# Editing a minibinder against a MarR family regulator

The target is a DNA-binding MarR family transcriptional regulator from Actinomycetota.

Target sequence: MPASDQPTPPPPCGTEIPRLGYLLKHAALHYMRLTAAELEPLGIGPQQWAALNCLDEQAGLSQREVAELLGVDRTTMVALIDHLQKQGWVERHPRPDDRRKNDVRLTAEGRDVLRRGADVIDDCERRFLAALPDPGADQFKRALQAVIDAG

Starting binder: PSEEELRELLRELRRIFEEIIENPGDEEAHERFHRRFRELVEMARESGNEEIIEEAIDLQFFVLQFQQ

Predicted starting complex, target first:
């Protein structure tokens, strides 16, 4: 007996658009898993790549400033920078105004892996948004930006 | 700390991550994650285990996307 020839009972979560929180969580997880998997052949993880990108965009950042931009605590920042230095991607330089303080800067190898990762990230975005017909991908990113800016 | 001890801590960290994914607003789980993360990273740095550090840092990156 079709119980639903009149009422529209809420189906299991497969037939109606779920609430926004579910959508945002699963979209973020999907994107993060895609980027991590695609970056793996370069030998760099997503947070490592984000750190290099941050350093490239803003010259002369202290470790504290990098931590603030990345949203990580001091322990994470120290471990991250130390790891990136061991990989040969960053180096510490004494600041001209206070030799006891160090700026963190990209090496040539760091800039190279950053550029290759950027190509990977661009491709990941294109593939992630491929289900959206034109101009839906651009509209989607703009909508997200507007919501973020409003907060 | 031995390689096995570090791996066990990393597995514990992954279990807490799963709790966070199931309920991103669980502040207690977030605090447990970051506390265990700090312990693991400090121990891995003392032993020079860069592979564990990398895995932990990548896992924390995912967790941070669900914090405020």
């Amino acid at each position: 007996m079709p119980a639903s020839d009149q009422p529209t009972p809420p189906p299991p979560c497969g037939t109606e658009i779920p609430r926004l929180g579910y959508l945002l969580k699963h979209a973020a997880l999907h994107y993060m898993r895609l980027t991590a998997a695609e970056l793996e052949p370069l030998g760099i993880g997503p947070q490592q790549w984000a750190a290099l990108n941050c350093l490239d965009e803003q010259a002369g950042l202290s470790q504290r400033e990098v931590a603030e931009l990345l949203g990580v605590d001091r322990t994470t920042m120290v471990a991250l920078i130390d790891h990136l230095q061991k990989q040969g991607w960053v180096e510490r330089h004494p600041r001209p105004d206070d030799r006891r303080k160090n700026d963190v800067r990209l090496t040539a190898e760091g800039r190279d892996v950053l550029r290759r990762g950027a190509d990977v990230i661009d491709d990941c975005e294109r593939r992630f948004l491929a289900a959206l017909p034109d101009p839906g991908a651009d509209q989607f990113k703009r909508a997200l930006q507007a919501v973020i800016d409003a907060g | 700390p031995s390689e096995e001890e570090l791996r066990e801590l990393l597995r514990e960290l992954r279990r807490i991550f799963e709790e966070i994914i199931e309920n991103p607003g669980d502040e207690e789980a977030h605090e447990r994650f970051h506390r265990r993360f700090r312990e693991l990273v400090e121990m891995a740095r003392e032993s020079g285990n860069e592979e564990i550090i990398e895995e932990a840092i990548d896992l924390q990156f995912f967790v941070l996307q669900f914090q405020q």

All structures and binding outcomes here are computed predictions, with no experiments behind them.

## 1. E22D and I57Y

Modelling placed the variant with E22D and I57Y far below the starting design, with no reliable pose. In the binder's first helix, E22 had only grazed target K25, while I57 in the third nestled against target Q47, A79 and L80. Tyrosine may have been too bulky there, although the two edits could not be separated.

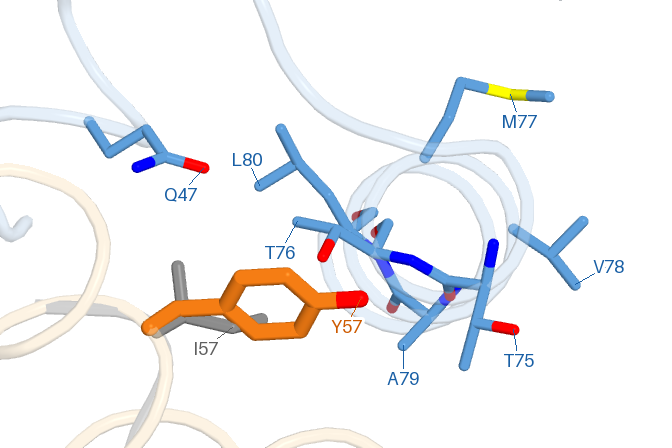
I57Y laid onto the earlier pose near target Q47, T76, A79 and L80, with the old side chain gray, the new one orange and target residues blue. Throughout, dashed lines are the polar contacts of just the one model drawn; some don't hold up in repeat predictions, and the text doesn't count them.

## 2. E50M

With E50M, predicted binding came out weaker than for the starting design. Binder E50, in the third helix, had made a hydrogen bond to target H83 and a salt bridge to K86. Methionine has no charge to pair with lysine, which may explain why the variant found no dependable placement.

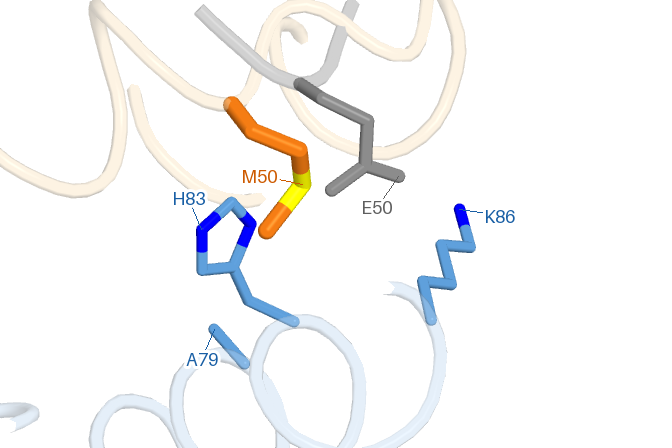
E50M beside target A79, H83 and K86.

## 3. Q65M

The Q65M variant was predicted to underperform the starting design. Near the binder's C-terminus, Q65 had rested against target M32. Methionine might seem a natural partner for another methionine, but its pose was uncertain, and the contacts offered no explanation.

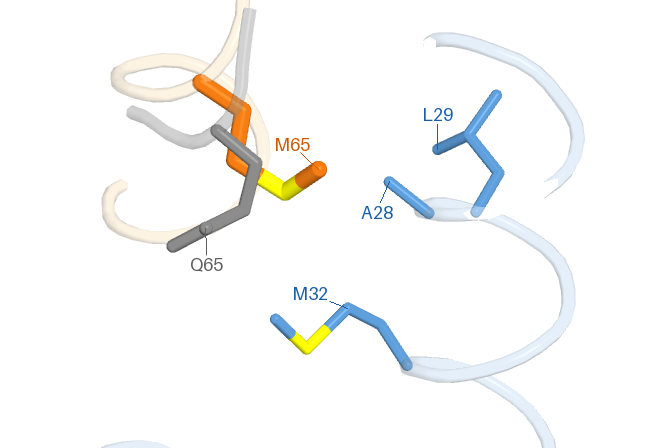
Q65M near target A28, L29 and M32.

## 4. F61W

Checked computationally, F61W looked like an upgrade, and it became the current lead. In the binder's third helix, F61 had lain against target P46 and Q47. Tryptophan kept both and also reached M32, suggesting that its larger ring filled spare room. Nearby, binder Q60 gained a hydrogen bond to target Q47, and binder F62 met target R33.

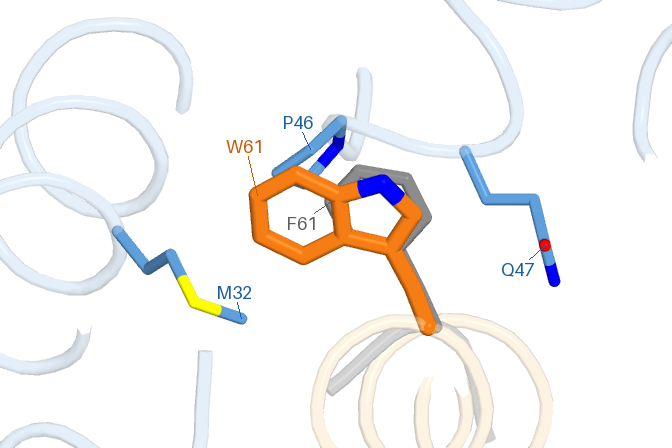
F61W with target M32, P46 and Q47.

## 5. D58I

Against the current lead, D58I was predicted to make a much poorer binder, and no clear pose emerged. Binder D58, also in the third helix, had only brushed target G45, P46 and Q48. A branched, nonpolar side chain may have fitted badly beside this helix start, where exposed backbone amides often favor aspartate.

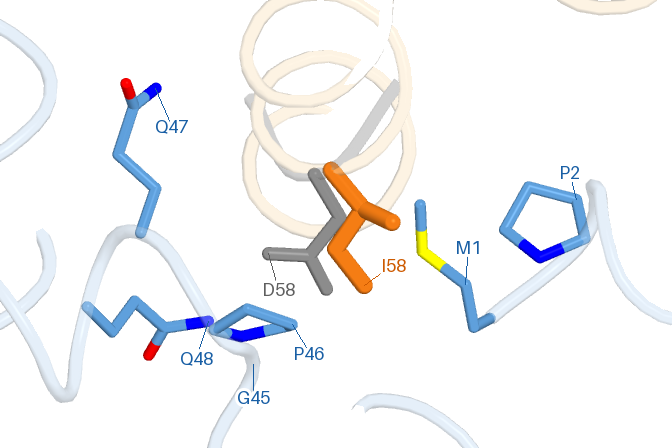
D58I laid onto the earlier pose near target G45, P46, Q47 and Q48.

## 6. E18Q and F66M

E18Q with F66M ranked below the current lead in the predictions. Binder position 18, in the first helix, made no lasting target contact with either residue. At the far end of the third helix, F66 had covered target K25 and L29, whereas methionine reached only L29. Losing the broad ring was the likelier cause, though it was not tested alone.

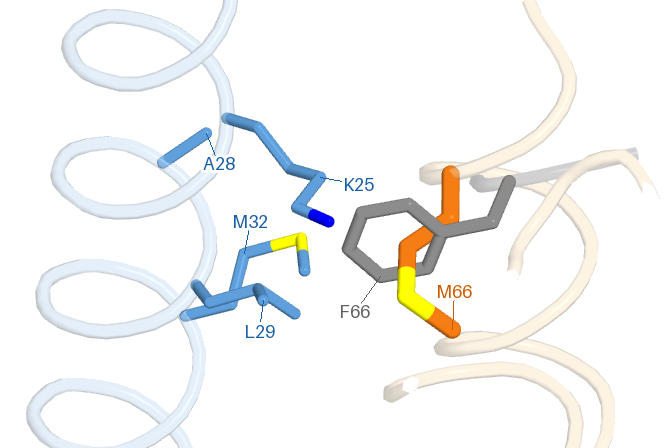
F66M beside target K25, A28, L29 and M32.

## 7. E55D and Q65S

With E55D and Q65S, modelled binding came out far weaker than for the current lead, and the pose was unresolved. Binder E55 had no consistent target partner, while Q65 had touched target M32. Serine may have been too short to reach it. Both replacements also favor helices less, so either could have unsettled the third helix.

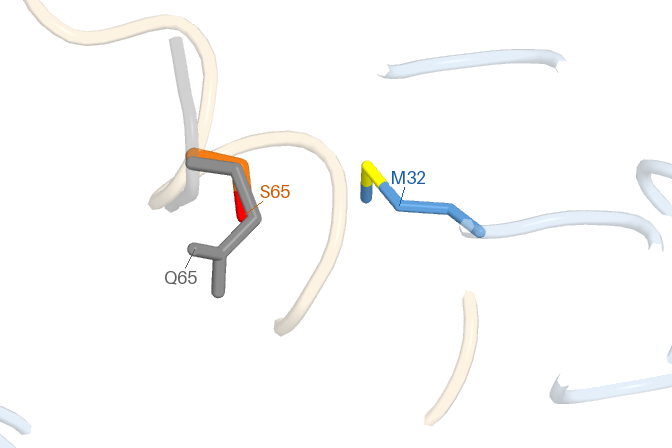
Q65S laid onto the earlier pose beside target M32.

## 8. E50Y

The E50Y variant was expected to underperform the current lead. The binder's tyrosine lay against target H83 and K86 but gave up glutamate's hydrogen bond and salt bridge. As with methionine, an uncharged side chain seemed a poor substitute here.

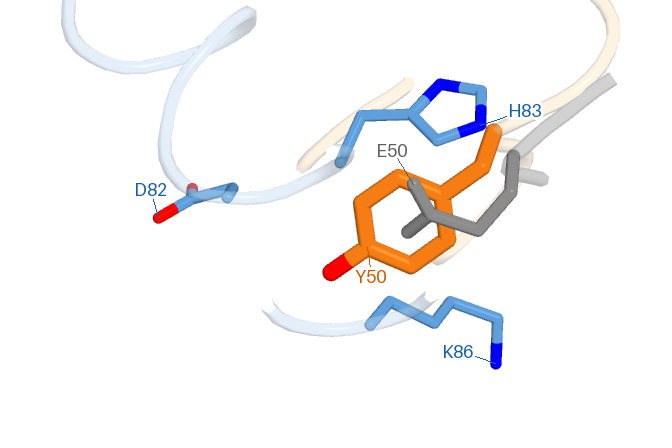
E50Y near target D82, H83 and K86.

## 9. R14F and E55L

In the models, R14F with E55L looked like a major downgrade, with no trustworthy pose. Neither binder R14, in the first helix, nor E55, in the third, had engaged the target consistently, so lost contacts did not explain it. Replacing two charges with nonpolar groups may have disturbed the binder itself.

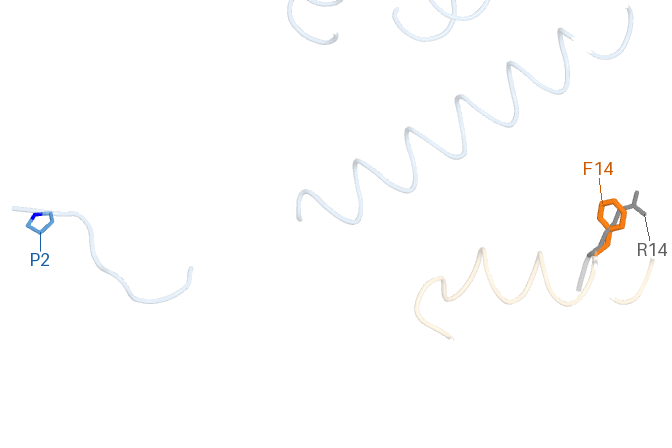
R14F near target P2.

## 10. I57L

I57L was predicted to give a better binder than the current lead, and it was carried forward. Binder I57 had touched target Q47 and L80 and made a backbone hydrogen bond to Q47. Leucine retained only L80, so the contacts did not account for the gain. It may have suited the helix better while avoiding the bulk of the tyrosine tried earlier.

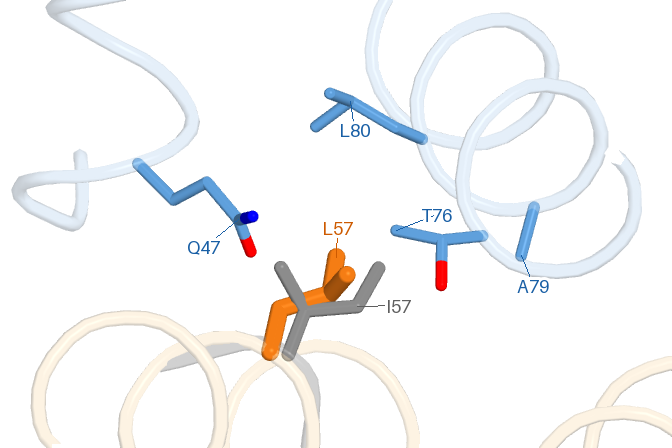
I57L among target Q47, T76, A79 and L80.

## 11. E22S and W61F

Modelling put E22S with W61F far below the current lead. Binder S22 skimmed target K25 much as glutamate had. Restoring phenylalanine at binder position 61 kept target P46 and Q47 but surrendered M32, and a new hydrogen bond from binder E54 to target Q48 did not compensate. This agreed with variant 4, although E22S may have contributed.

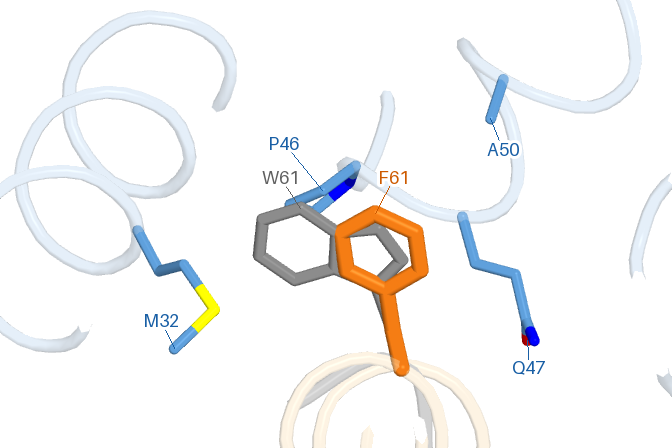
W61F with target M32, P46, Q47 and A50.

## 12. E50D

With E50D, computed binding was weaker than for the current lead. Aspartate kept the salt bridge to target K86 and avoided glutamate's close approach to the similarly charged target D82. However, it touched target H83 without hydrogen bonding, a role that passed to binder E54. Together, the three replacements at position 50 suggested that both charge and reach mattered.

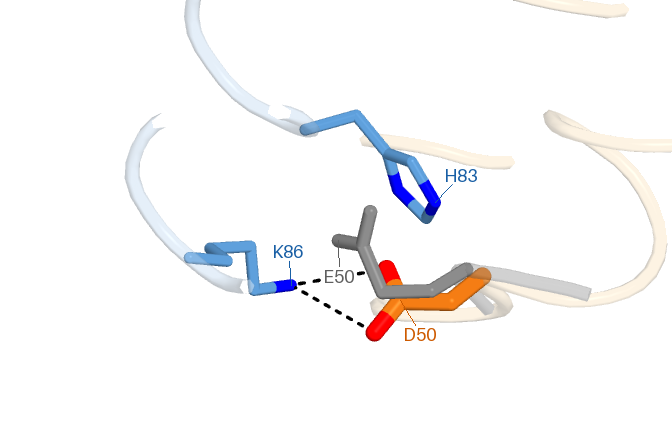
E50D beside target H83 and K86.

## 13. R38H and V41L

The variant with R38H and V41L was predicted to outperform the current lead, and replaced it. In the binder's second helix, histidine exchanged arginine's salt bridge to target D73 for a hydrogen bond and stayed against T75. Leucine settled onto target A79, which the shorter valine had scarcely reached. Either edit could have tightened the fit, despite binder Q60 losing target T76 and binder F66 losing target M32.

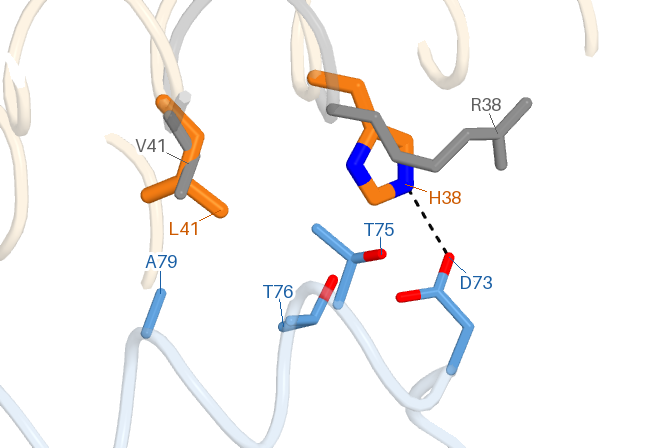
R38H and V41L with target D73, T75, T76 and A79.

## 14. F37Y and E54I

F37Y with E54I looked like a downgrade in the predictions. In the binder's second helix, tyrosine kept phenylalanine's contact with target T76 and added a hydrogen bond to it. In the third, isoleucine lost glutamate's hydrogen bond to target Q48 and leaned on H83, which binder I53 no longer touched. Binder W61 gained target A50 and L70, but L57 and Q60 lost target Q47. This rearrangement may have cost more than it added.

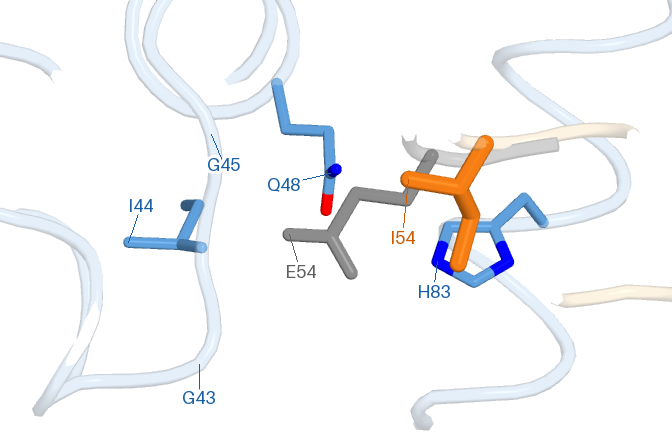
E54I near target G45, Q48 and H83.

## 15. F37L and Q60D

Against the current lead, F37L with Q60D was predicted to yield a better binder, and both edits were kept. Binder D60 preserved glutamine's hydrogen bond to target Q47. The smaller L37 largely withdrew from target T76, while binder H38 gained a hydrogen bond to that threonine and L41 moved against it. Removing the ring may have let these neighbors approach, though neither edit was isolated. The bond from binder E54 to target Q48 disappeared here too, suggesting it was dispensable.

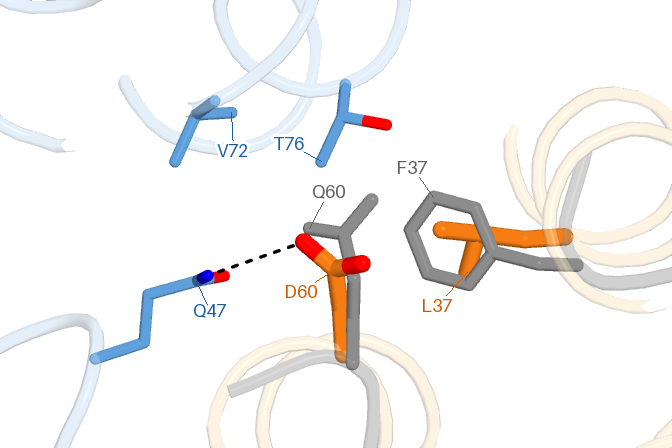
Q60D and F37L with target Q47, V72 and T76.

## 16. F17Y

Modelling placed F17Y about level with the current lead, and it was not adopted. In the binder's first helix, phenylalanine had faintly touched target S4, and tyrosine just as faintly touched target L29 and R33. The added hydroxyl apparently found no firm partner.

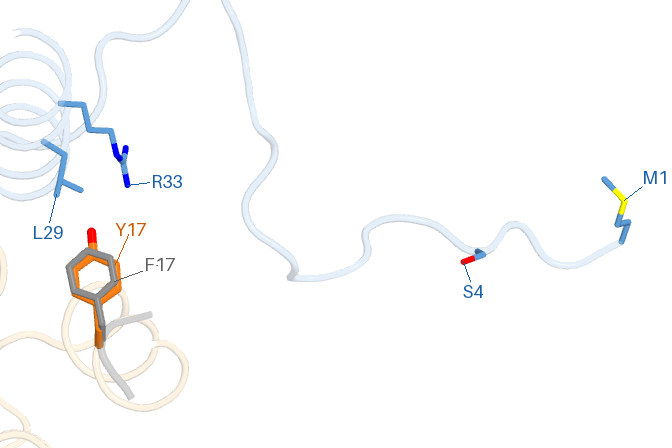
F17Y near target M1, S4, L29 and R33.

## What this target wants from a binder

Variant 15 was the best overall, carrying F37L, R38H, V41L, I57L, Q60D and F61W. It had a confidently modelled interface and was predicted to bind far better than the starting design.

Final binder: PSEEELRELLRELRRIFEEIIENPGDEEAHERFHRRLHELLEMARESGNEEIIEEALDLDWFVLQFQQ

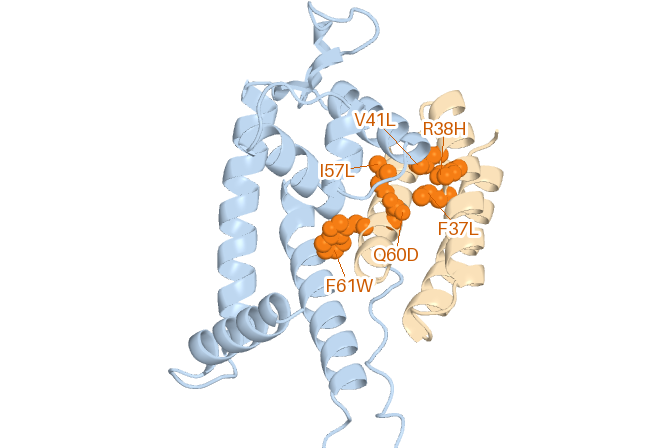
The final complex, with the target pale blue, the binder pale orange and side chains that differ from the start as orange spheres.

The predictions favored aromatic coverage from the binder's third helix: tryptophan at 61 spanning target M32, P46 and Q47, with F62 on target M32 and R33, and F66 on target K25, L29 and M32. They also favored glutamine at 65 beside target M32 and leucine at 57 against target L80. Binder I21 and R45, never edited, contributed a backbone hydrogen bond to target K25 and a salt bridge to target D82, respectively.

Among polar contacts, the models preferred glutamate at binder position 50, long enough to engage both target H83 and K86, and accommodated aspartate at 60 bonding to target Q47. Around target D73, T76 and A79, they favored binder H38 and L41 with leucine at 37, although each arrived in a paired edit.

The predictions argued against replacing binder E50 or Q65 with the residues tried, shrinking W61 or, less certainly, placing tyrosine at 57. They also disfavored every variant that swapped a charged binder residue for a hydrophobic one, even where that residue had hardly met the target.